A methionine, flanked along its helix by an asparagine and a histidine, marks the binding site on this target, a DUF86 domain-containing protein from Bdellovibrionales.

Target sequence: MTPQLLNQKIESLRNCIQRIEGKLPFAAGQLETDFDLQDIISVNLERAVQICVDIAGKVLAGSSGPSPATMCESFALLAQEGVIPQSIALGMRKSVGLCNMLVHEYSKINWKIVHDVCHLHLGVFRDFAAAVISKTGK

Starting design, a 65-residue minibinder: MIELFRKFTIDELHHAIFDADEKTLAIILQVLAEKTKDNPKEFRRSVAHFGGDEEEFWEFIEKNQ

Co-folded model of the target and the binder:
Amino acid sequence: MTPQLLNQKIESLRNCIQRIEGKLPFAAGQLETDFDLQDIISVNLERAVQICVDIAGKVLAGSSGPSPATMCESFALLAQEGVIPQSIALGMRKSVGLCNMLVHEYSKINWKIVHDVCHLHLGVFRDFAAAVISKTGK
Amino acid sequence: MIELFRKFTIDELHHAIFDADEKTLAIILQVLAEKTKDNPKEFRRSVAHFGGDEEEFWEFIEKNQ
Repeated sequence: MTPQLLNQKIESLRNCIQRIEGKLPFAAGQLETDFDLQDIISVNLERAVQICVDIAGKVLAGSSGPSPATMCESFALLAQEGVIPQSIALGMRKSVGLCNMLVHEYSKINWKIVHDVCHLHLGVFRDFAAAVISKTGK
Repeated sequence: MIELFRKFTIDELHHAIFDADEKTLAIILQVLAEKTKDNPKEFRRSVAHFGGDEEEFWEFIEKNQ
């Protein structure tokens, strides 16, 4: 993956995170009833996760290791190769889990979890990007 | 430690996933498997919150015992 392509994906990731951060702070009860806010948060979390999976896949394609079968395996393989710490791989796994619920189980989403991710756990995306930059470049 | 999580509801356990380290997460997943053993749909929701598939779910528990 070229440095230019990596930078484009990281800028897209930053934009998703900034879109969410621009809505902070909000109460969990507000998120449960404000369907426009739900849509903004959901779309940008899904996009952020998808960008990270795409980055992981492109980094792994540049290696001679196995191809990931799942999104979570992408992050596990990056951690095995020393590109990201295990703690970041674990945080990314949890983010994939939330994304799966947003996509496949929308009517059963616990918006308190989404609220806490937005307020407390968005740093995992920045930590992922920083780790990939460190491994692949200057 | 596991006895404390057995007092949590399934929703409380799902919420606790995000703050758990690897060892604590393995305990949470074990309790989720216990609470959902007779409800396949709820078990699959717990696996989804974990962020993998069933094989990864059980492997994570085993690896972090």

Every structure and binding outcome here comes from computer prediction, not experiment. Each step makes a substitution in the reference, the best binder so far, and is compared with it.

## Step 1: E56→D

Problem: Binder E56, in helix 5, forms a salt bridge with target R93. Is predicted binding tighter, looser or the same with E56→D?

Solution: About the same, so the reference stands. The shorter aspartate only grazes R93, suggesting that a full salt bridge is dispensable.

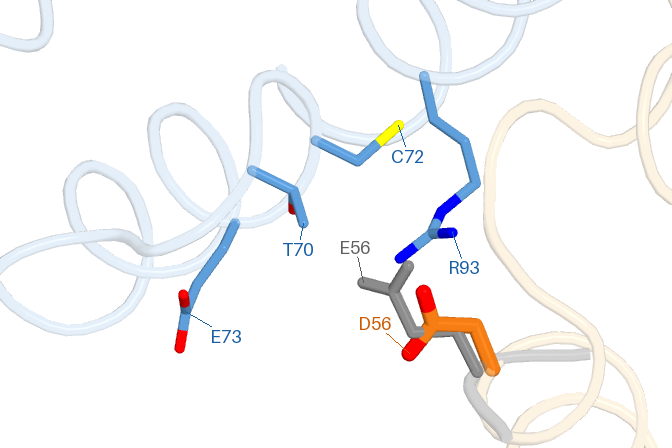
E56→D beside target T70, C72, E73 and R93, with the old side chain gray, the new one orange and target residues blue. Only one of the repeated predictions is pictured each time, with dashes for its possible hydrogen bonds; the description keeps to bonds found in a majority of the models.

## Step 2: H15→N

Problem: Binder H15, in helix 2, packs against target I113 and hydrogen-bonds to target D116. Does H15→N undermine predicted binding?

Solution: Yes, and H15 stays. The variant cannot be placed reliably on the target. Asparagine can hydrogen-bond, but may lack the ring's reach and packing surface.

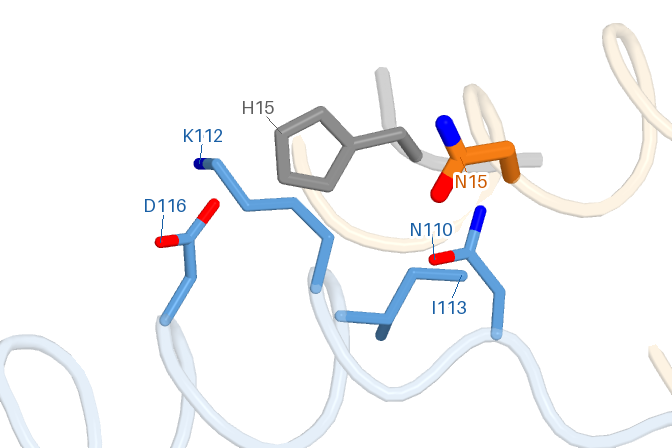
H15→N beside target N110, K112, I113 and D116.

## Step 3: A20→E

Problem: Binder A20, in a loop, makes a backbone hydrogen bond with target K94. Would A20→E be a setback?

Solution: Yes, predicted binding worsens, and A20 stays. No dependable bound arrangement emerges. Although glutamate could pair with lysine, a larger side chain may disturb this loop.

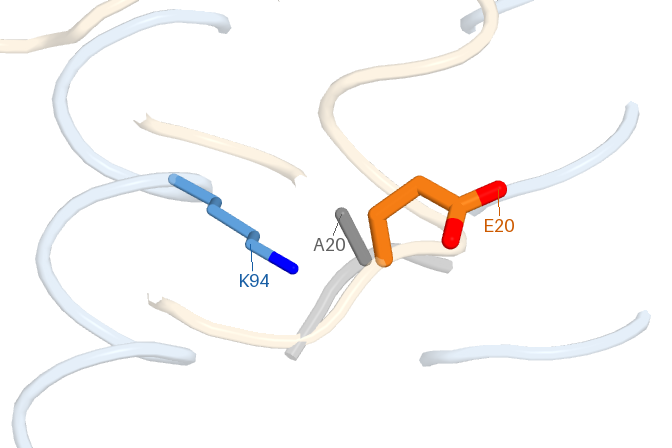
A20→E beside target K94.

## Step 4: E22→D

Problem: Binder E22, in helix 3, just brushes target L90. Does E22→D make the modelled binder less sticky?

Solution: Yes, less sticky, so it is dropped. Its position on the target becomes uncertain. So faint a contact explains little, but aspartate is a poor helix former and may unsettle the binder.

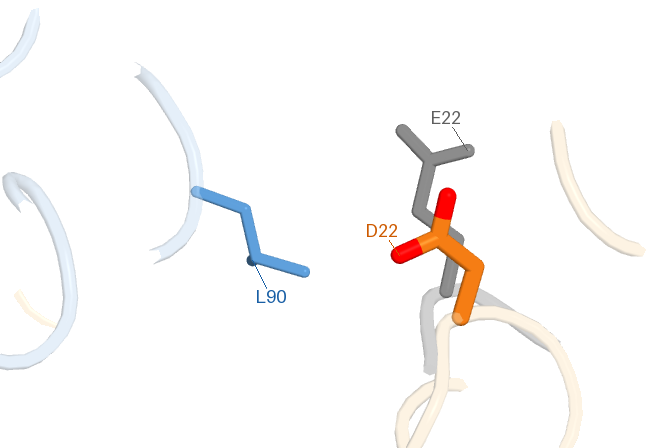
E22→D beside target L90.

## Step 5: A20→L

Problem: Does A20→L, at the binder residue whose backbone bonds to target K94, reduce the predicted hold?

Solution: Yes, and alanine stays. Again the binder finds no convincing placement. With both charged and nonpolar replacements faring worse, size is the likely difficulty.

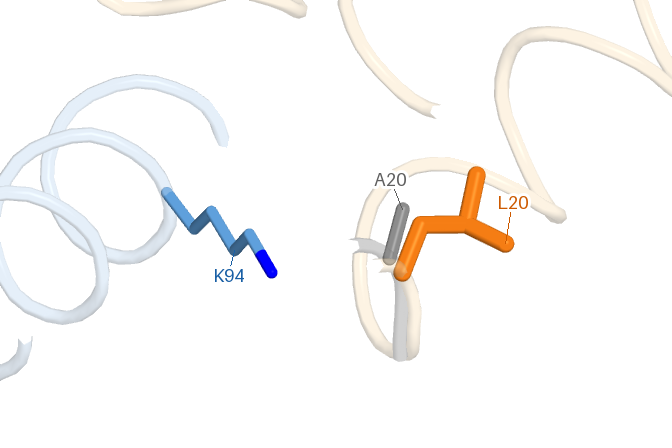
A20→L beside target K94.

## Step 6: R45→I

Problem: Binder R45, in helix 4, lies against target K108 and hydrogen-bonds to its backbone. Does R45→I tighten, loosen or preserve predicted binding?

Solution: It tightens it, giving a new reference. Isoleucine gives up the hydrogen bond but packs against both K108 and target M101. Nonpolar contact with the methionine plausibly helps in this design.

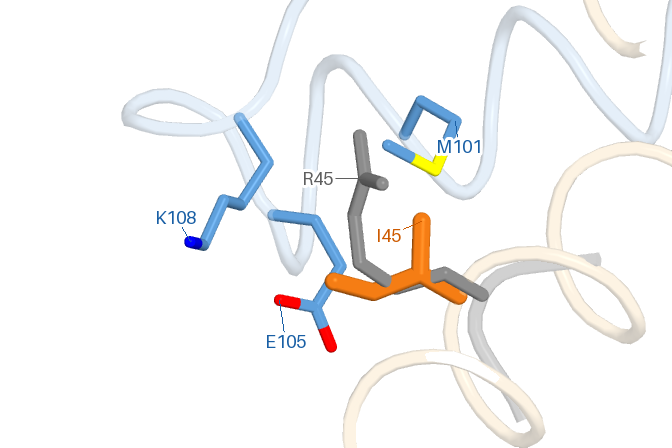
R45→I beside target M101, E105 and K108.

## Step 7: E22→D

Problem: Binder E22 still skims target L90. With I45 present, does E22→D undermine predicted binding?

Solution: Yes, severely, and it is dropped again. The bound arrangement remains unresolved, so I45 does not offset aspartate's suspected cost to the helix.

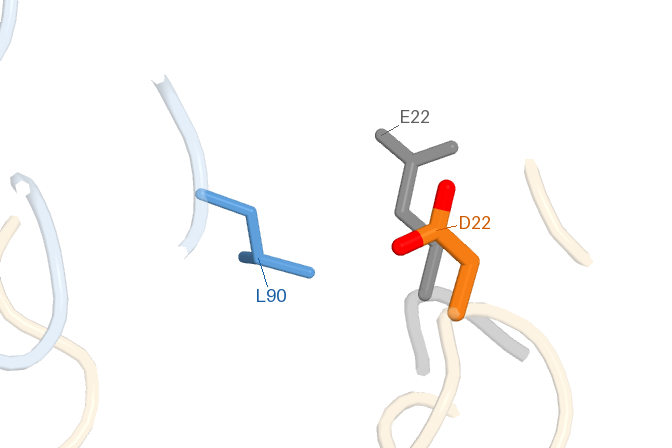
E22→D beside target L90, in the binder carrying I45.

## Step 8: H14→Y

Problem: Binder H14, in helix 2, lightly touches target I113. Would H14→Y move the design backward?

Solution: No, predicted binding improves, and Y14 joins the reference. Tyrosine touches I113 just as lightly, so the contacts do not explain the gain.

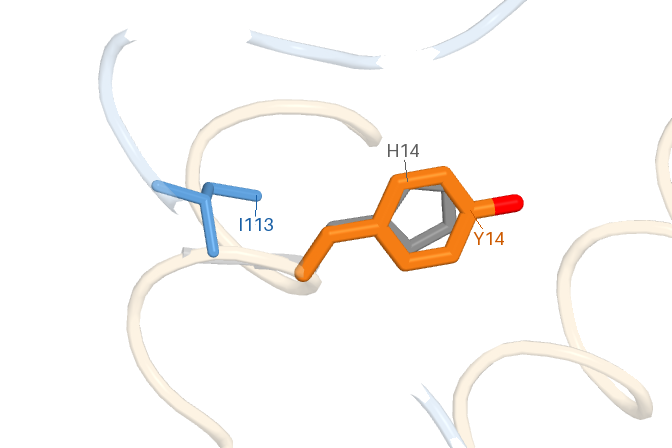
H14→Y beside target I113.

## Step 9: H49→Y

Problem: Binder H49, in helix 4, rests against target M101. Is the binder expected to be less sticky with H49→Y?

Solution: No, stickier, and Y49 is kept. The larger ring reaches target I113 as well as M101, probably covering their nonpolar surfaces better. Elsewhere, binder H15 gains packing against target D116. Binder F18 picks up target L98, but loses its backbone hydrogen bond to target K94 and its packing against target H121.

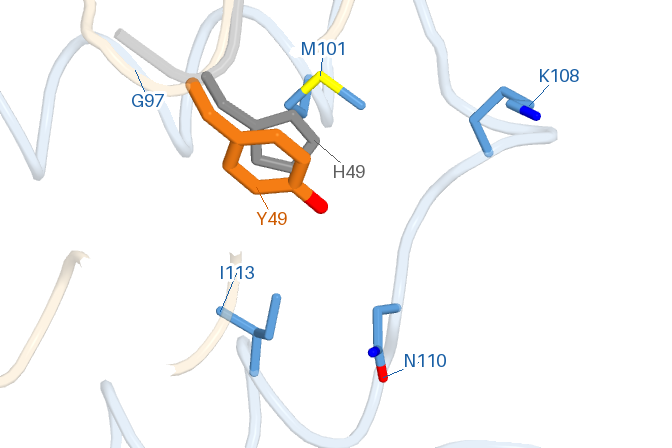
H49→Y beside target G97, M101, K108, N110 and I113.

## Step 10: I45→R

Problem: Binder I45 packs against target M101 and K108. Does the reversal I45→R weaken the modelled hold?

Solution: No, the hold is about the same, and I45 stays. Arginine only brushes target M101, E105 and K108. Isoleucine's earlier advantage seems to depend on context, perhaps mattering less with Y14 and Y49 present.

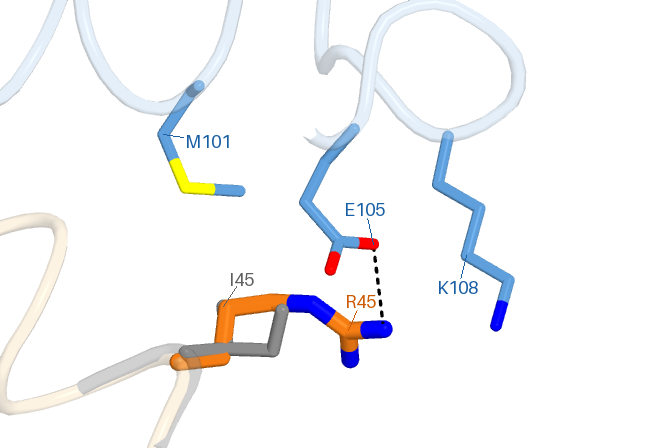
I45→R beside target M101, E105 and K108.

## Step 11: Y14→L

Problem: Binder Y14 grazes target I113. What is the predicted verdict on Y14→L: tighter, looser or the same?

Solution: Looser, so Y14 remains. Leucine also grazes I113, while packing against target M101 shifts from binder I45 to binder A48. Tyrosine has now beaten histidine and leucine, hinting that its large ring matters, though direct contacts do not show why.

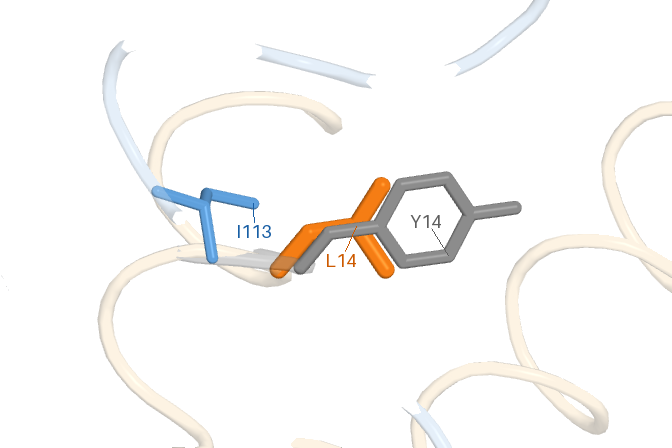
Y14→L beside target I113.

## Step 12: E22→A

Problem: Binder E22 has only marginal contact with target L90. Does E22→A undercut the reference's predicted binding?

Solution: No, it keeps pace, and E22 is retained. Alanine still skims L90, while binder H15 loses packing against target D116. The charge appears unnecessary, and alanine's comfort in helices fits the idea that aspartate's trouble is structural.

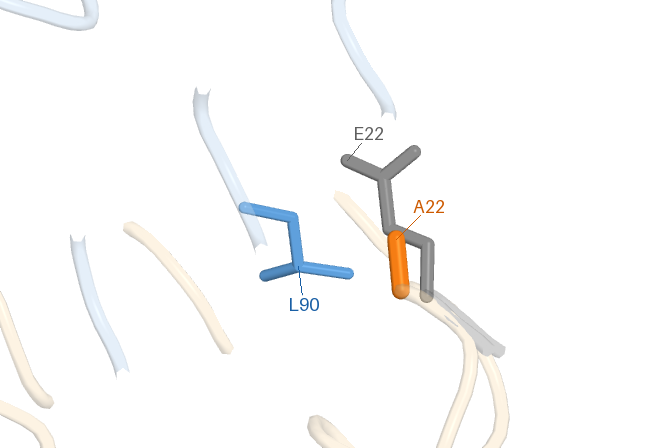
E22→A beside target L90.

## Step 13: A48→L

Problem: Binder A48, in helix 4, sits at the edge of contact with target G97, N100 and M101. Would A48→L set the binder back?

Solution: No, predicted binding advances, and L48 enters the reference. Leucine packs against target N100, M101 and H104, with a backbone hydrogen bond to N100. It probably fills space that alanine leaves open, outweighing binder H15's lost packing against target D116.

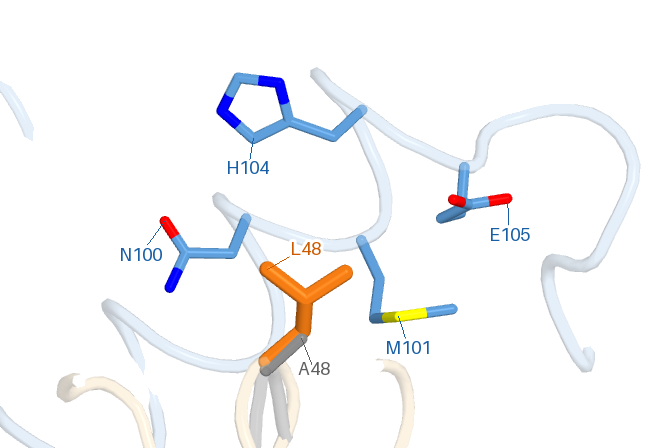
A48→L beside target N100, M101, H104 and E105.

## Step 14: F43→Y

Problem: Binder F43, in helix 4, has no lasting contact with the target. Does F43→Y reduce predicted stickiness?

Solution: No, it is about equally sticky, and F43 stays. Tyrosine makes no lasting contact either, so its hydroxyl presumably adds nothing to the interface.

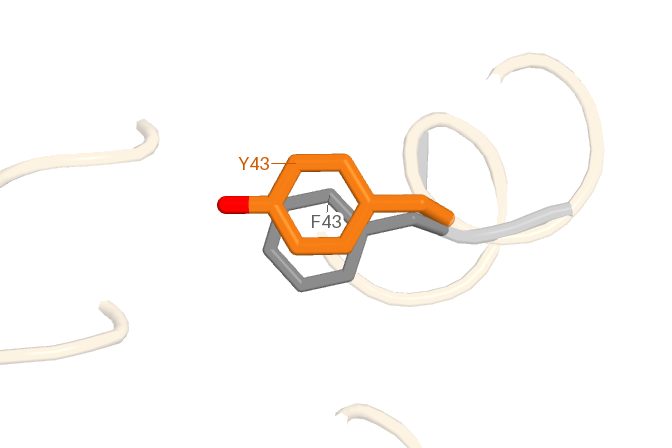
F43→Y, with no target residue near enough to draw.

## Step 15: I17→F

Problem: Binder I17, in helix 2, makes a backbone hydrogen bond with target K94. Does I17→F loosen the computed hold?

Solution: Yes, so I17 remains. Phenylalanine keeps the bond and packs against K94. Backbone hydrogen bonds appear from binder F18 to K94 and from binder F50 to target R93, but F18 loses one to target H121. Despite the added contacts, the ring may seat this helix less well than isoleucine does.

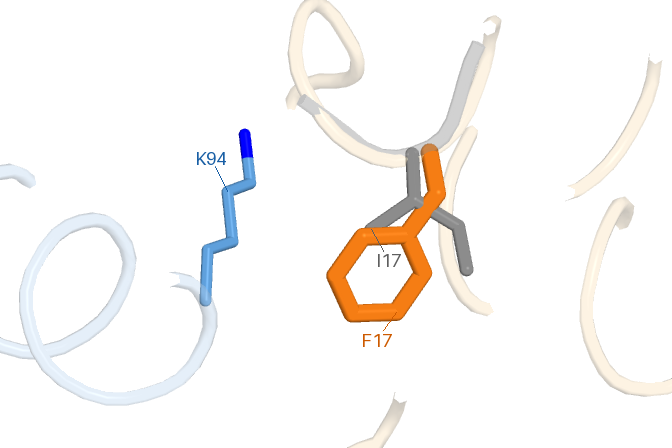
I17→F beside target K94.

## Step 16: I17→E

Problem: Binder I17 meets target K94 through a backbone hydrogen bond. Is predicted binding tighter, looser or unchanged with I17→E?

Solution: Far looser, and it is discarded. That bond survives, but no salt bridge forms. Binder F18 loses its packing against target L98 and its backbone bond to target H121. Isoleucine's shape and nonpolar character probably help position its neighbor.

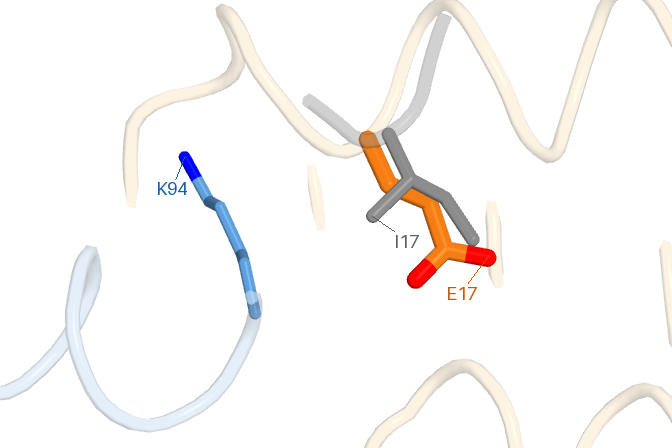
I17→E beside target K94.

## Step 17: S46→A

Problem: Binder S46, in helix 4, makes no consistent target contact. Does S46→A undermine predicted binding?

Solution: No, it stays level, and the reference is unchanged. Alanine also stays clear of the target, so the hydroxyl seems expendable.

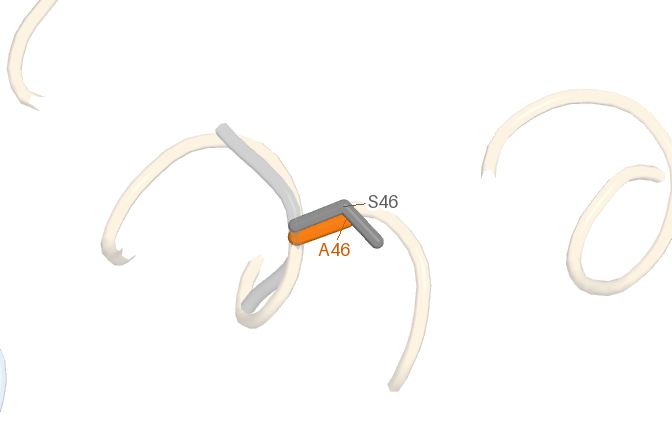
S46→A, with no target residue near enough to draw.

## Step 18: F60→V

Problem: Binder F60, in helix 5, by now only brushes target L90. Would F60→V lose ground?

Solution: Yes, predicted binding worsens greatly, and F60 stays. Valine makes no persistent target contact. Binder F18 trades its backbone hydrogen bond to target H121 for one to target K94, and binder Y49 hydrogen-bonds to the backbone of target N110. The lost touch seems too slight to explain this, so the ring may support the binder's own fold.

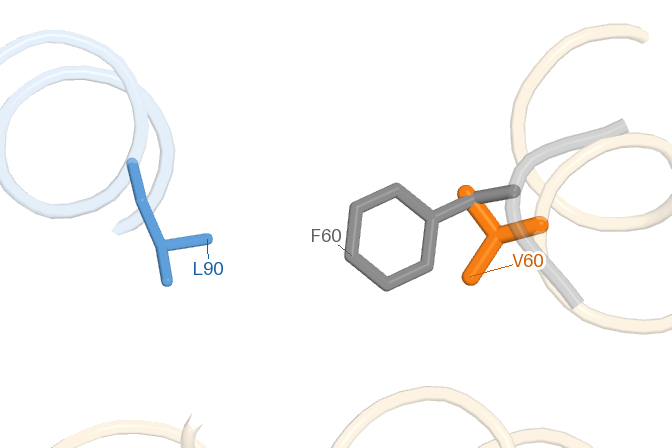
F60→V beside target L90.

## Step 19: D53→E

Problem: Binder D53, in a loop, has no regular target contact. Is the modelled binder less sticky with D53→E?

Solution: No, about equally sticky, so D53 is retained. The longer glutamate just reaches target T70, apparently too lightly to matter.

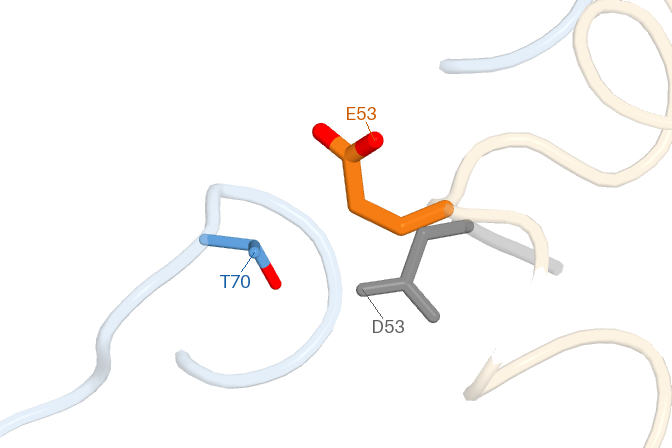
D53→E beside target T70.

## What the target wants

The best design is the one from step 13, carrying H14→Y, R45→I, A48→L and H49→Y. Its predicted binding is far better than the starting design's, and its interface is modelled with confidence.

Final sequence: MIELFRKFTIDELYHAIFDADEKTLAIILQVLAEKTKDNPKEFRISVLYFGGDEEEFWEFIEKNQ

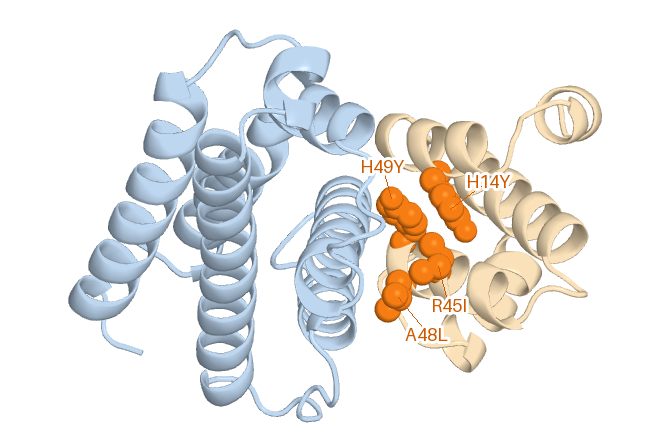
The final complex, with the target pale blue, the binder pale orange and side chains that differ from the start as orange spheres.

The predictions favor substantial, largely nonpolar side chains around target M101. Binder L48 also covers target N100 and H104, while binder Y49 extends to target I113. Binder I45 packs here too, although arginine does about as well in a later design. Alongside, binder R44 forms a salt bridge with target E105 and binder F50 packs against target R93, though neither binder position is varied.

Binder helix 2 and the following loop carry the other main patch. Here the predictions favor tyrosine at 14, histidine at 15 facing target I113 and D116, and isoleucine at 17 and small alanine at 20, whose backbones bond to target K94. Also untested, binder F18 packs against target K94, L98, I113 and V117, and binder D19 hydrogen-bonds to target H121.

The modest substitutions tried at binder positions 43, 46, 53 and 56 make little predicted difference. The predictions disfavor leucine at 14, asparagine at 15, phenylalanine and especially glutamate at 17, larger residues at 20, aspartate at 22 and valine at 60. An acid near target K94 brings no automatic reward, and a residue with little target contact is not necessarily free to change.